The binder covers a patch on a GAF domain-containing protein from Saccharopolyspora shandongensis, where strands and loops present oily side chains, exposed backbone and some positive charge. Every structure and binding effect described here comes from a model, and none is an experimental finding.

Target: MKTMSIRGLGAPPDDPEKAAGEEAARQHRLRALGITAQPDREFDEIAHGLARALGTPHAMVNVFLDQTQVFIGLHTPSMQHSLVLHDTARMSRIMSRDKGFCPLTVRRRVPLAIKNVFGVPLFASNDVVDRFQVQTYLGAPLIDHTGTALGTTCVVGNEPRDWQQSHVELIKSTARDVLDLMYQRRQR

Starting design, a 67-residue minibinder: MEIKYTKKELIKLIKWILKNMLVTEKGREALEFFLELLEESGNGDEYNDEEKEIVKKVFKVIDLIDV

The two are predicted to dock like this:
Amino acid sequence: MKTMSIRGLGAPPDDPEKAAGEEAARQHRLRALGITAQPDREFDEIAHGLARALGTPHAMVNVFLDQTQVFIGLHTPSMQHSLVLHDTARMSRIMSRDKGFCPLTVRRRVPLAIKNVFGVPLFASNDVVDRFQVQTYLGAPLIDHTGTALGTTCVVGNEPRDWQQSHVELIKSTARDVLDLMYQRRQR
Amino acid sequence: MEIKYTKKELIKLIKWILKNMLVTEKGREALEFFLELLEESGNGDEYNDEEKEIVKKVFKVIDLIDV
């Protein structure tokens, strides 16, 4: 297994200066919106609703804060269910910046719907994919009204899914709800 | 753009995308066209200049495939 970031489907960044500028803008926007690494019940409730609507064991509201991915909203299997399936079935709220599929969604700036991750030739799976038996992914980017991509709203599952456009529209709508909540909380 | 993938790896990636990702009809048609061009140009892992332009187009399509 080679060491691989999830750069995936696109070319490597062509311009380090442009990438640094995009990162600085993201951190500025997250700070201005008051987003921290703290778990948040309102974002958790969005994640719970999303997991229920799509029928997946995990759903996340994921922000790219500093050098990490932070699940400020998280739906993950219950403790009882996790004990039956092993502790490793539960998602941590903090993930390395280059793991999972959300970096691709952010780079693409459009939804990413992967029906079956098995056999990905260029993304030799990392600890997250293997440990959690991730087999499917659906995510939408959180692009705020300034055009800055803050992170994603996403789901993962342990079985392949035949994602349809209706599922994509649902997760895009959820991403808008997340952004609206961020704006509302900023007004407090 | 630096090409990190052999031709065989890129063909495998395109096939994987067509099987495993949700893509628009236009995206699928573009990828199928590029797959045909890459497979017909030979079995070597080296890209000639024409194939390098195909690879650039493939990655543009992959990066911009809307769902």
């Amino acid at each position: 297994m080679k060491t691989m970031s999830i750069r995936g489907l696109g070319a490597p960044p062509d311009d380090p200066e442009k990438a640094a500028g995009e990162e600085a803008a993201r951190q500025h926007r997250l700070r201005a919106l008051g987003i921290t690494a703290q778990p948040d019940r309102e974002f958790d409730e969005i994640a719970h609703g999303l997991a229920r609507a799509l029928g997946t064991p995990h759903a996340m509201v994921n922000v790219f804060l500093d050098q990490t991915q932070v699940f400020i909203g998280l739906h993950t299997p219950s403790m009882q269910h996790s004990l039956v399936l092993h502790d490793t079935a539960r998602m941590s709220r903090i993930m390395s910046r280059d793991k999972g599929f959300c970096p691709l969604t952010v780079r693409r700036r459009v939804p990413l719907a992967i029906k079956n991750v098995f056999g990905v030739p260029l993304f030799a799976s990392n600890d997250v994919v293997d440990r959690f038996q991730v087999q499917t992914y659906l995510g939408a980017p959180l692009i705020d009204h300034t055009g800055t991509a803050l992170g994603t709203t996403c789901v993962v599952g342990n079985e392949p899914r035949d994602w349809q456009q209706s599922h994509v529209e649902l997760i895009k709508s959820t991403a808008r709800d997340v952004l609206d909540l961020m704006y509302q909380r900023r007004q407090r | 753009m630096e090409i990190k993938y052999t031709k065989k790896e890129l063909i495998k990636l395109i096939k994987w995308i067509l099987k495993n990702m949700l893509v628009t009809e236009k995206g699928r048609e573009a990828l199928e066209f590029f797959l045909e061009l890459l497979e017909e140009s030979g079995n070597g892992d080296e890209y000639n200049d024409e194939e390098k332009e195909i690879v650039k187009k493939v990655f543009k399509v992959i990066d911009l495939i809307d769902v």

At the outset, the binder's first helix and the following loop rest on the target between Leu112 and Val120, while its last helix and tail reach the target's Leu9, Arg108 and Val168. Each trial makes swaps in the reference, the best design so far.

## Trial 1: Three aromatics

What does Y5A+W16Y+F59A do? Binder Tyr5 touches target Leu122, and binder Phe59 touches target Gly10. Binder Trp16 lies against the target's Ile114, Val117, Gly119 and Val120 and hydrogen-bonds to its Phe118 backbone.

Result: The swaps are predicted to weaken binding, and no reliable pose emerges. All three shrink a side chain, so lost nonpolar contact is a plausible cause, though their shares cannot be separated.

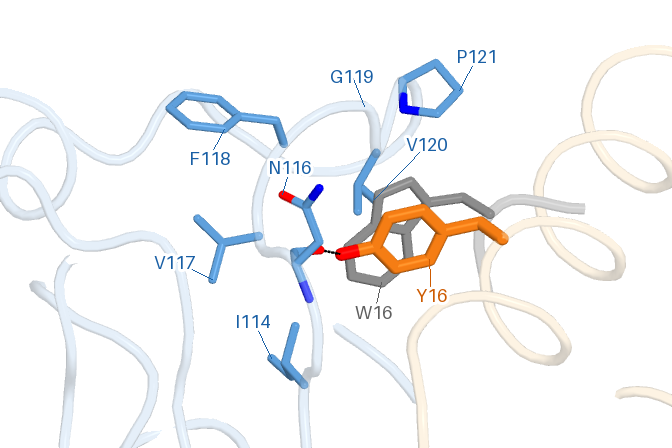
W16Y beside target Ile114, Val117, Phe118 and Val120, with the old side chain gray, the new one orange and target residues blue. The close-ups each come from a single predicted structure, whose polar contacts are dashed; the description keeps to bonds found in a majority of the models.

## Trial 2: Moving the rings

How does L22F+F59L+I62W fare? Binder Leu22 pairs backbones with target Ala113 and touches target Trp163 and Gln164. Binder Phe59 meets target Gly10, while binder Ile62 touches target Leu9 and makes a backbone hydrogen bond to target Arg108.

Result: This is a predicted loss, with the binder's placement uncertain. The side chains stay hydrophobic, so shape may be the difficulty: two grow and one shrinks.

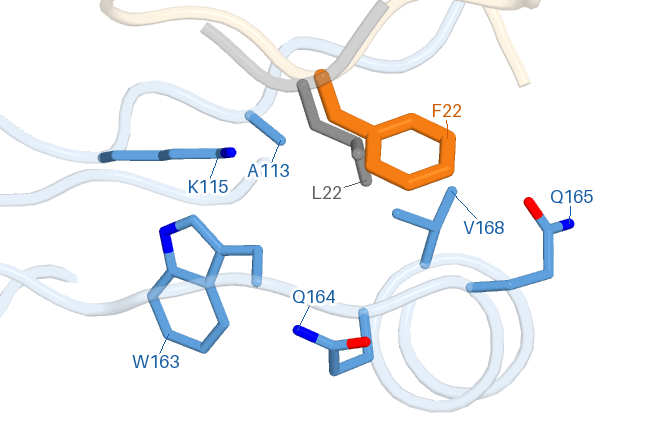
L22F near target Ala113, Trp163 and Gln164.

## Trial 3: Strand, loop and tail

What follows from Y5M+L22K+V67P? Binder Tyr5 rests on target Leu122, and binder Leu22 on the target's Ala113, Trp163 and Gln164. Binder Val67 touches the target's Pro111 and Val168, with a backbone hydrogen bond to its Gln165.

Result: The combination is predicted to impair binding, and the model cannot settle on a complex. Lysine may put charge where leucine supplied an oily contact, but it is not tested alone.

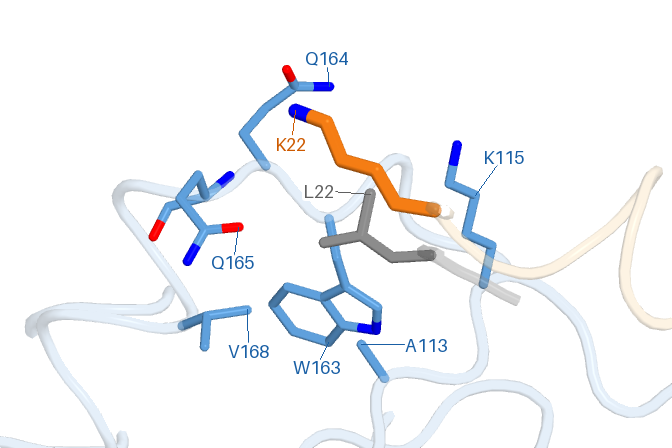
L22K, laid onto the earlier design's pose, near target Ala113, Lys115 and Trp163.

## Trial 4: Moving a branch

Does I62L matter? Binder Ile62, in the third helix, touches target Leu9 and hydrogen-bonds through its backbone to target Arg108.

Result: Predicted binding is about unchanged, so the reference stays. Leucine keeps the hydrogen bond but gives up the Leu9 contact, which suggests that this contact contributes little.

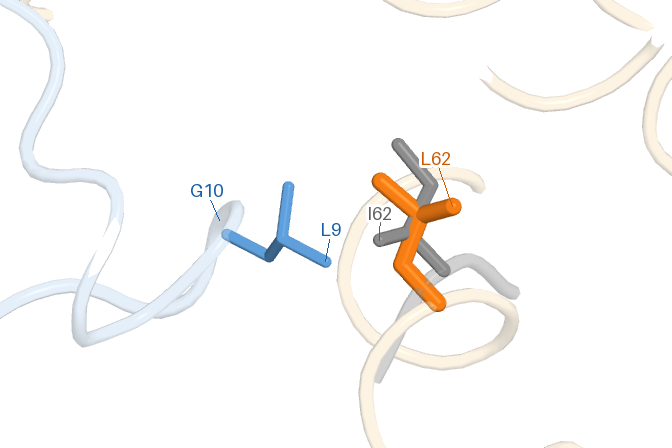
I62L beside target Leu9 and Gly10.

## Trial 5: Bulk and charge

What about Y5W+I62K+I65V? Binder Tyr5 contacts target Leu122, binder Ile62 contacts the target's Leu9 and Arg108, and binder Ile65 only grazes the target's Arg108 and Val110.

Result: The trio is predicted to diminish binding and yields no trustworthy pose. Lysine near the target's arginine could be repelled, or tryptophan could crowd its neighbors.

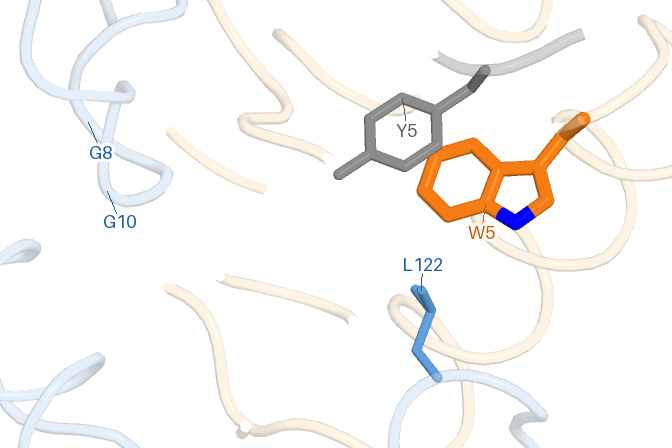
Y5W near target Gly8, Gly10 and Leu122.

## Trial 6: Both ends

What happens with M1S+I65N+V67P? Binder Met1 has no lasting contact, and binder Ile65 brushes the target's Arg108 and Val110. Binder Val67 meets the target's Pro111, Gln165 and Val168.

Result: A predicted gain makes this the reference. Binder Asn65 makes a backbone hydrogen bond to target Arg108, binder Pro67 keeps the target's Gln165 and Val168, and binder Ser1 grazes target Pro12. Binder Lys4 and Tyr47 now touch target Met4, and binder Tyr5 pairs backbones with it, though binder Leu22 loses target Gln164. The added hydrogen bonds may explain the gain, which belongs to the swaps jointly.

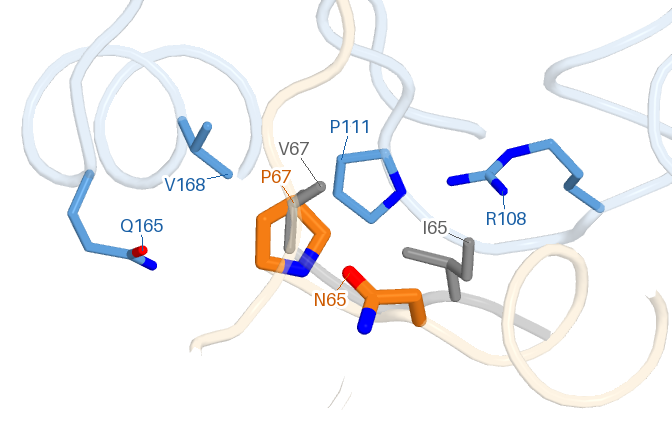
V67P and I65N with target Arg108, Pro111, Gln165 and Val168.

## Trial 7: Larger side chains

How does S1T+L13F+P67K compare? Binder Ser1 and Leu13 lightly touch target Pro12 and Leu9, respectively. Binder Pro67 contacts the target's Gln165 and Val168.

Result: The predicted loss is large, and no dependable pose remains. Phenylalanine might crowd the first helix, or lysine might loosen a tail that proline stiffens.

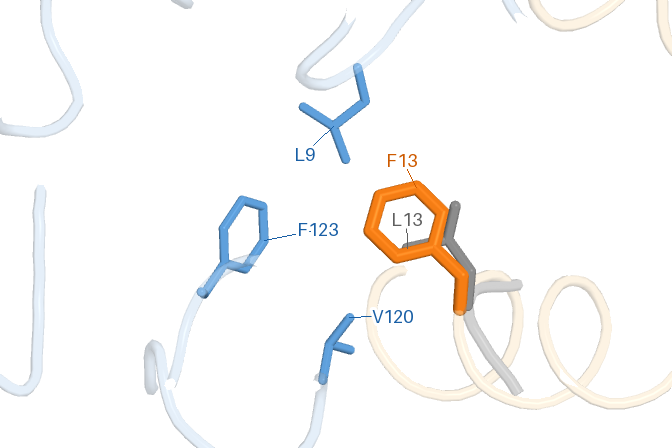
L13F, laid onto the earlier design's pose, near target Leu9, Val120 and Phe123.

## Trial 8: Modest substitutions

Does E2D+K4N+L22I shift the balance? Binder Glu2 touches target Ser5 and sits near the like-charged target Asp14. Binder Lys4 lies along the target's Thr3, Met4 and Ser5, and binder Leu22 holds target Ala113.

Result: Binding is predicted to stay much the same, and the swaps are not kept. Binder Asp2 hydrogen-bonds to target Ser5 and touches target Arg7, while binder Asn4 retains only target Ser5. Binder Ile22 adds the target's Trp163, Gln164 and Val168, but binder Asn20 and Met21 lose packing contacts. These changes may cancel.

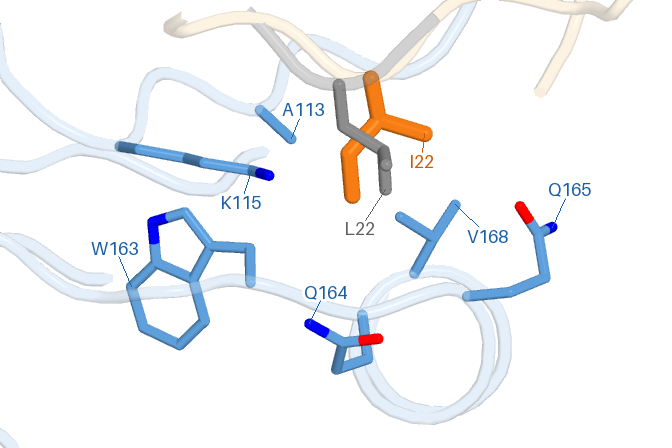
L22I among target Ala113, Trp163, Gln164 and Val168.

## Trial 9: Where helix meets tail

What does I62L+L64S bring? Binder Ile62 contacts the target's Leu9 and Arg108, while binder Leu64 has no steady partner.

Result: The pair is predicted to improve binding and becomes the reference. Binder Leu62 keeps the Arg108 hydrogen bond, and binder Ser64 makes no steady contact. Binder Lys12 gains target Pro121, while the contacts with target Met4 from trial 6 disappear. I62L alone was neutral, so removing an unused oily side chain at 64 may help, but that comparison used an earlier reference.

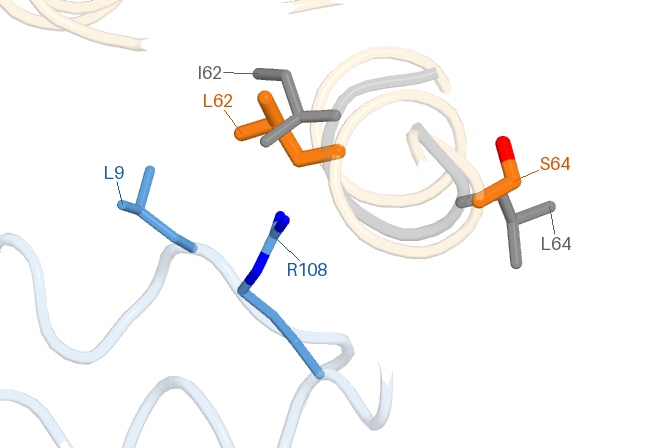
I62L and L64S with target Leu9 and Arg108.

## Trial 10: The second helix

What does A30K do? Binder Ala30 sits in the second helix and makes no persistent contact with the target.

Result: This single swap is predicted to boost binding and is carried forward. Binder Lys30 is also out of contact. Elsewhere, binder Asp63 gains a salt bridge to target Arg107, binder Asp66 loses one to target Lys172, and binder Pro67 leaves target Val168. The effect seems indirect, and the contacts do not clearly explain it.

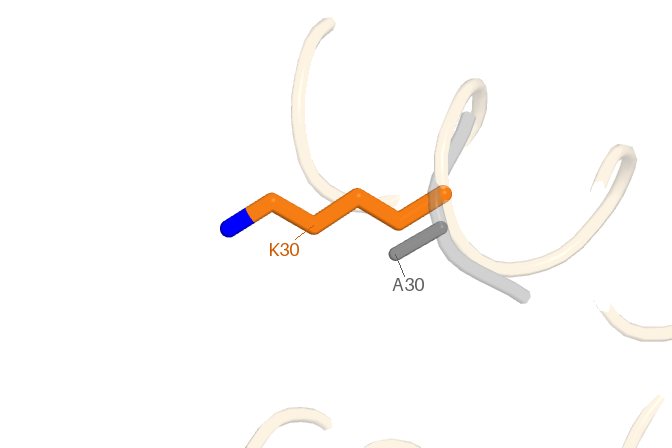
A30K, with no target residue close enough to be drawn.

## Trial 11: The end of the first helix

What comes of N20G+M21L+F59H? Binder Asn20 pairs backbones with target Lys115 and touches target Asn116. Binder Met21 rests on target Leu112, and binder Phe59 on the target's Gly10 and Ala11.

Result: The swaps are predicted to weaken binding sharply, leaving the pose unresolved. Glycine may loosen the backbone that meets Lys115, and histidine makes a nonpolar contact more polar.

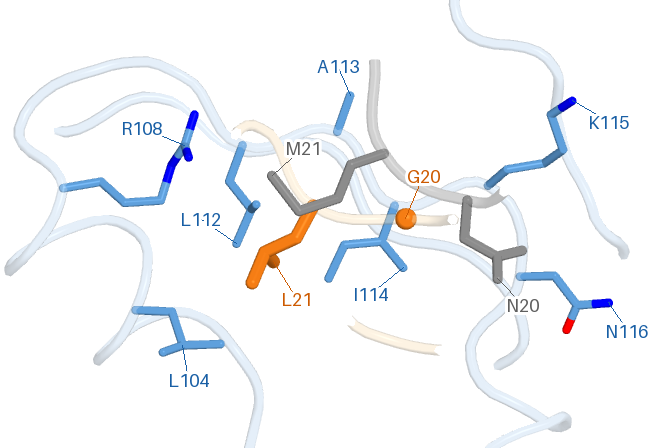
N20G and M21L near target Leu112, Lys115 and Asn116.

## Trial 12: Two acids and a valine

How does M21E+F59V+S64D fare? Binder Met21 touches target Leu112, binder Phe59 covers the target's Gly10 and Ala11, and binder Ser64 skims the target's Arg108 and Val110.

Result: A large predicted loss follows, without a credible complex. Glutamate against leucine could bury a charge, and valine has less reach than phenylalanine and suits a helix less well.

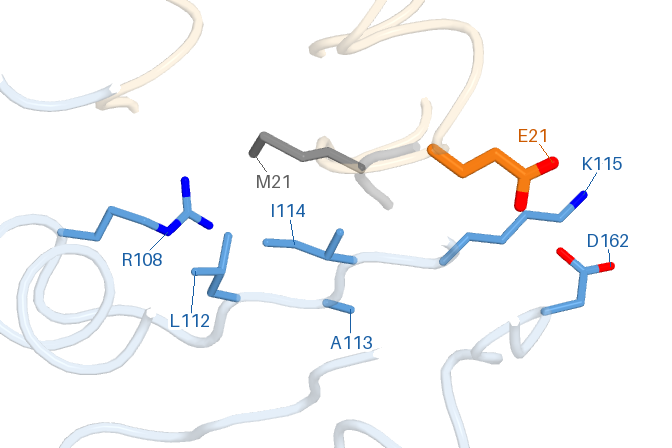
M21E, laid onto the earlier design's pose, near target Arg108, Leu112 and Ile114.

## Trial 13: A ring and two shorter side chains

What is the effect of E9D+L62F+D66A? Binder Glu9 has no regular partner, binder Leu62 makes its backbone hydrogen bond to target Arg108, and binder Asp66 touches target Val110.

Result: The set is predicted to impair binding severely, and the binder cannot be placed with confidence. As in trial 2, a ring at 62 may be too bulky, though aspartate could also destabilize the first helix.

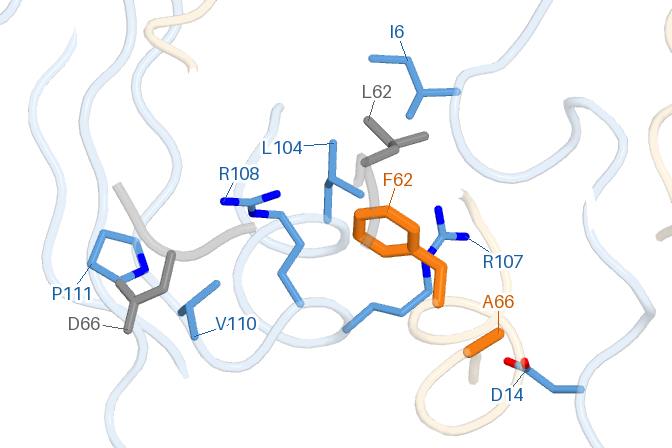
L62F and D66A, laid onto the earlier design's pose, near target Leu104, Arg107, Arg108 and Val110.

## Trial 14: A tyrosine and two methionines

What does E2Y+Y5M+F59M change? In this reference, binder Glu2 and Tyr5 have no stable contacts, while binder Phe59 lies on the target's Gly10 and Ala11.

Result: The swaps are predicted to strengthen binding greatly, and all are kept. Binder Tyr2 lies against the target's Ile6, Arg7, Ala11 and Pro12, hydrogen-bonding to its Asp14 and its Pro12 backbone. Binder Met5 pairs backbones with target Met4, and both new methionines touch target Ile6. Binder Ser1 also pairs with target Gly8.

The two chains' opening strands appear to zip together, with tyrosine offering a ring and a hydroxyl where glutamate risked repulsion from Asp14. No swap is isolated, and Y5M also appeared in the predicted loss of trial 3, so context probably matters.

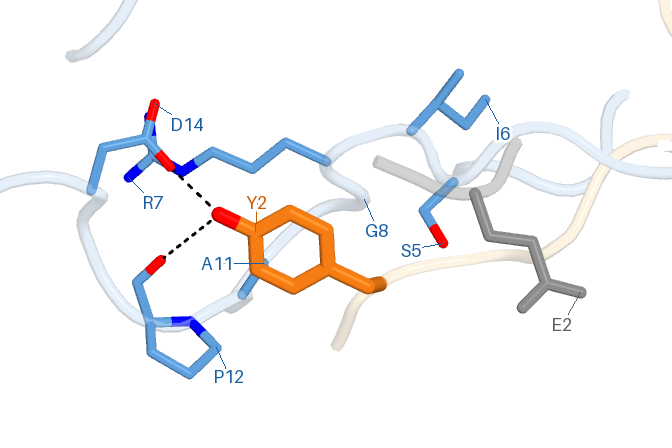
E2Y, with the old binder laid onto the new pose, among target Ile6, Arg7, Ala11, Pro12 and Asp14.

## Trial 15: Strand and third helix

What happens with M5F+V55E? Binder Met5 pairs backbones with target Met4 and touches target Ile6, and binder Val55 rests on target Met4.

Result: This is a large predicted loss, and the pose shifts. Binder Phe5 touches target Leu9 instead, and binder Glu55 has no steady contact. Binder Ser1 loses target Gly8, and binder Tyr2 loses the target's Ile6 and Arg7. A rigid ring, a charge beside methionine, or both may disrupt the strand pairing.

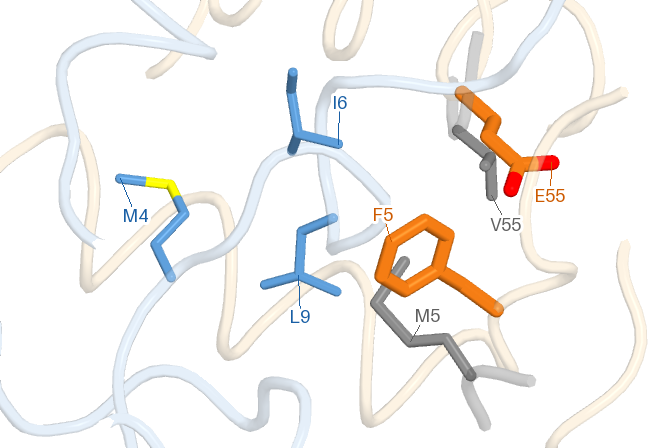
M5F and V55E near target Met4, Ile6 and Leu9.

## What the target asks of a binder

The best design comes from trial 14 and carries M1S+E2Y+Y5M+A30K+F59M+I62L+L64S+I65N+V67P. It is predicted to bind far better than the start, with a confidently modelled interface.

Final design: SYIKMTKKELIKLIKWILKNMLVTEKGREKLEFFLELLEESGNGDEYNDEEKEIVKKVMKVLDSNDP

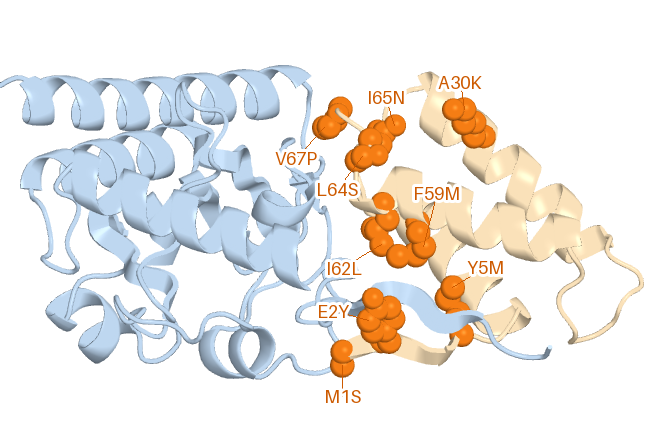
The final complex, with the target pale blue, the binder pale orange and side chains that differ from the start as orange spheres.

The predictions favor a binder strand that pairs, through positions 1, 3 and 5, with the target's backbone from Met4 to Gly10. Tyrosine at binder position 2 supplies both packing and hydrogen bonds, while methionines at 5 and 59 and valine at 55 cover the target's oily Ile6 and Met4.

They also favor keeping binder Trp16 against the target's hydrophobic loop, Asn20 paired with target Lys115, and leucine or isoleucine at 22 beside target Ala113. Near the tail, they favor leucine or isoleucine at 62 and asparagine at 65, with backbone hydrogen bonds to target Arg108, and an acid at 63 facing target Arg107. Away from the contacts, lysine at 30 gives a predicted gain.

The changes to avoid are less certain, because every predicted loss involves several swaps. The predictions lean against rings or lysine at binder positions 22 and 62, acids at 21 and 55, glycine at 20, and shrinking Trp16.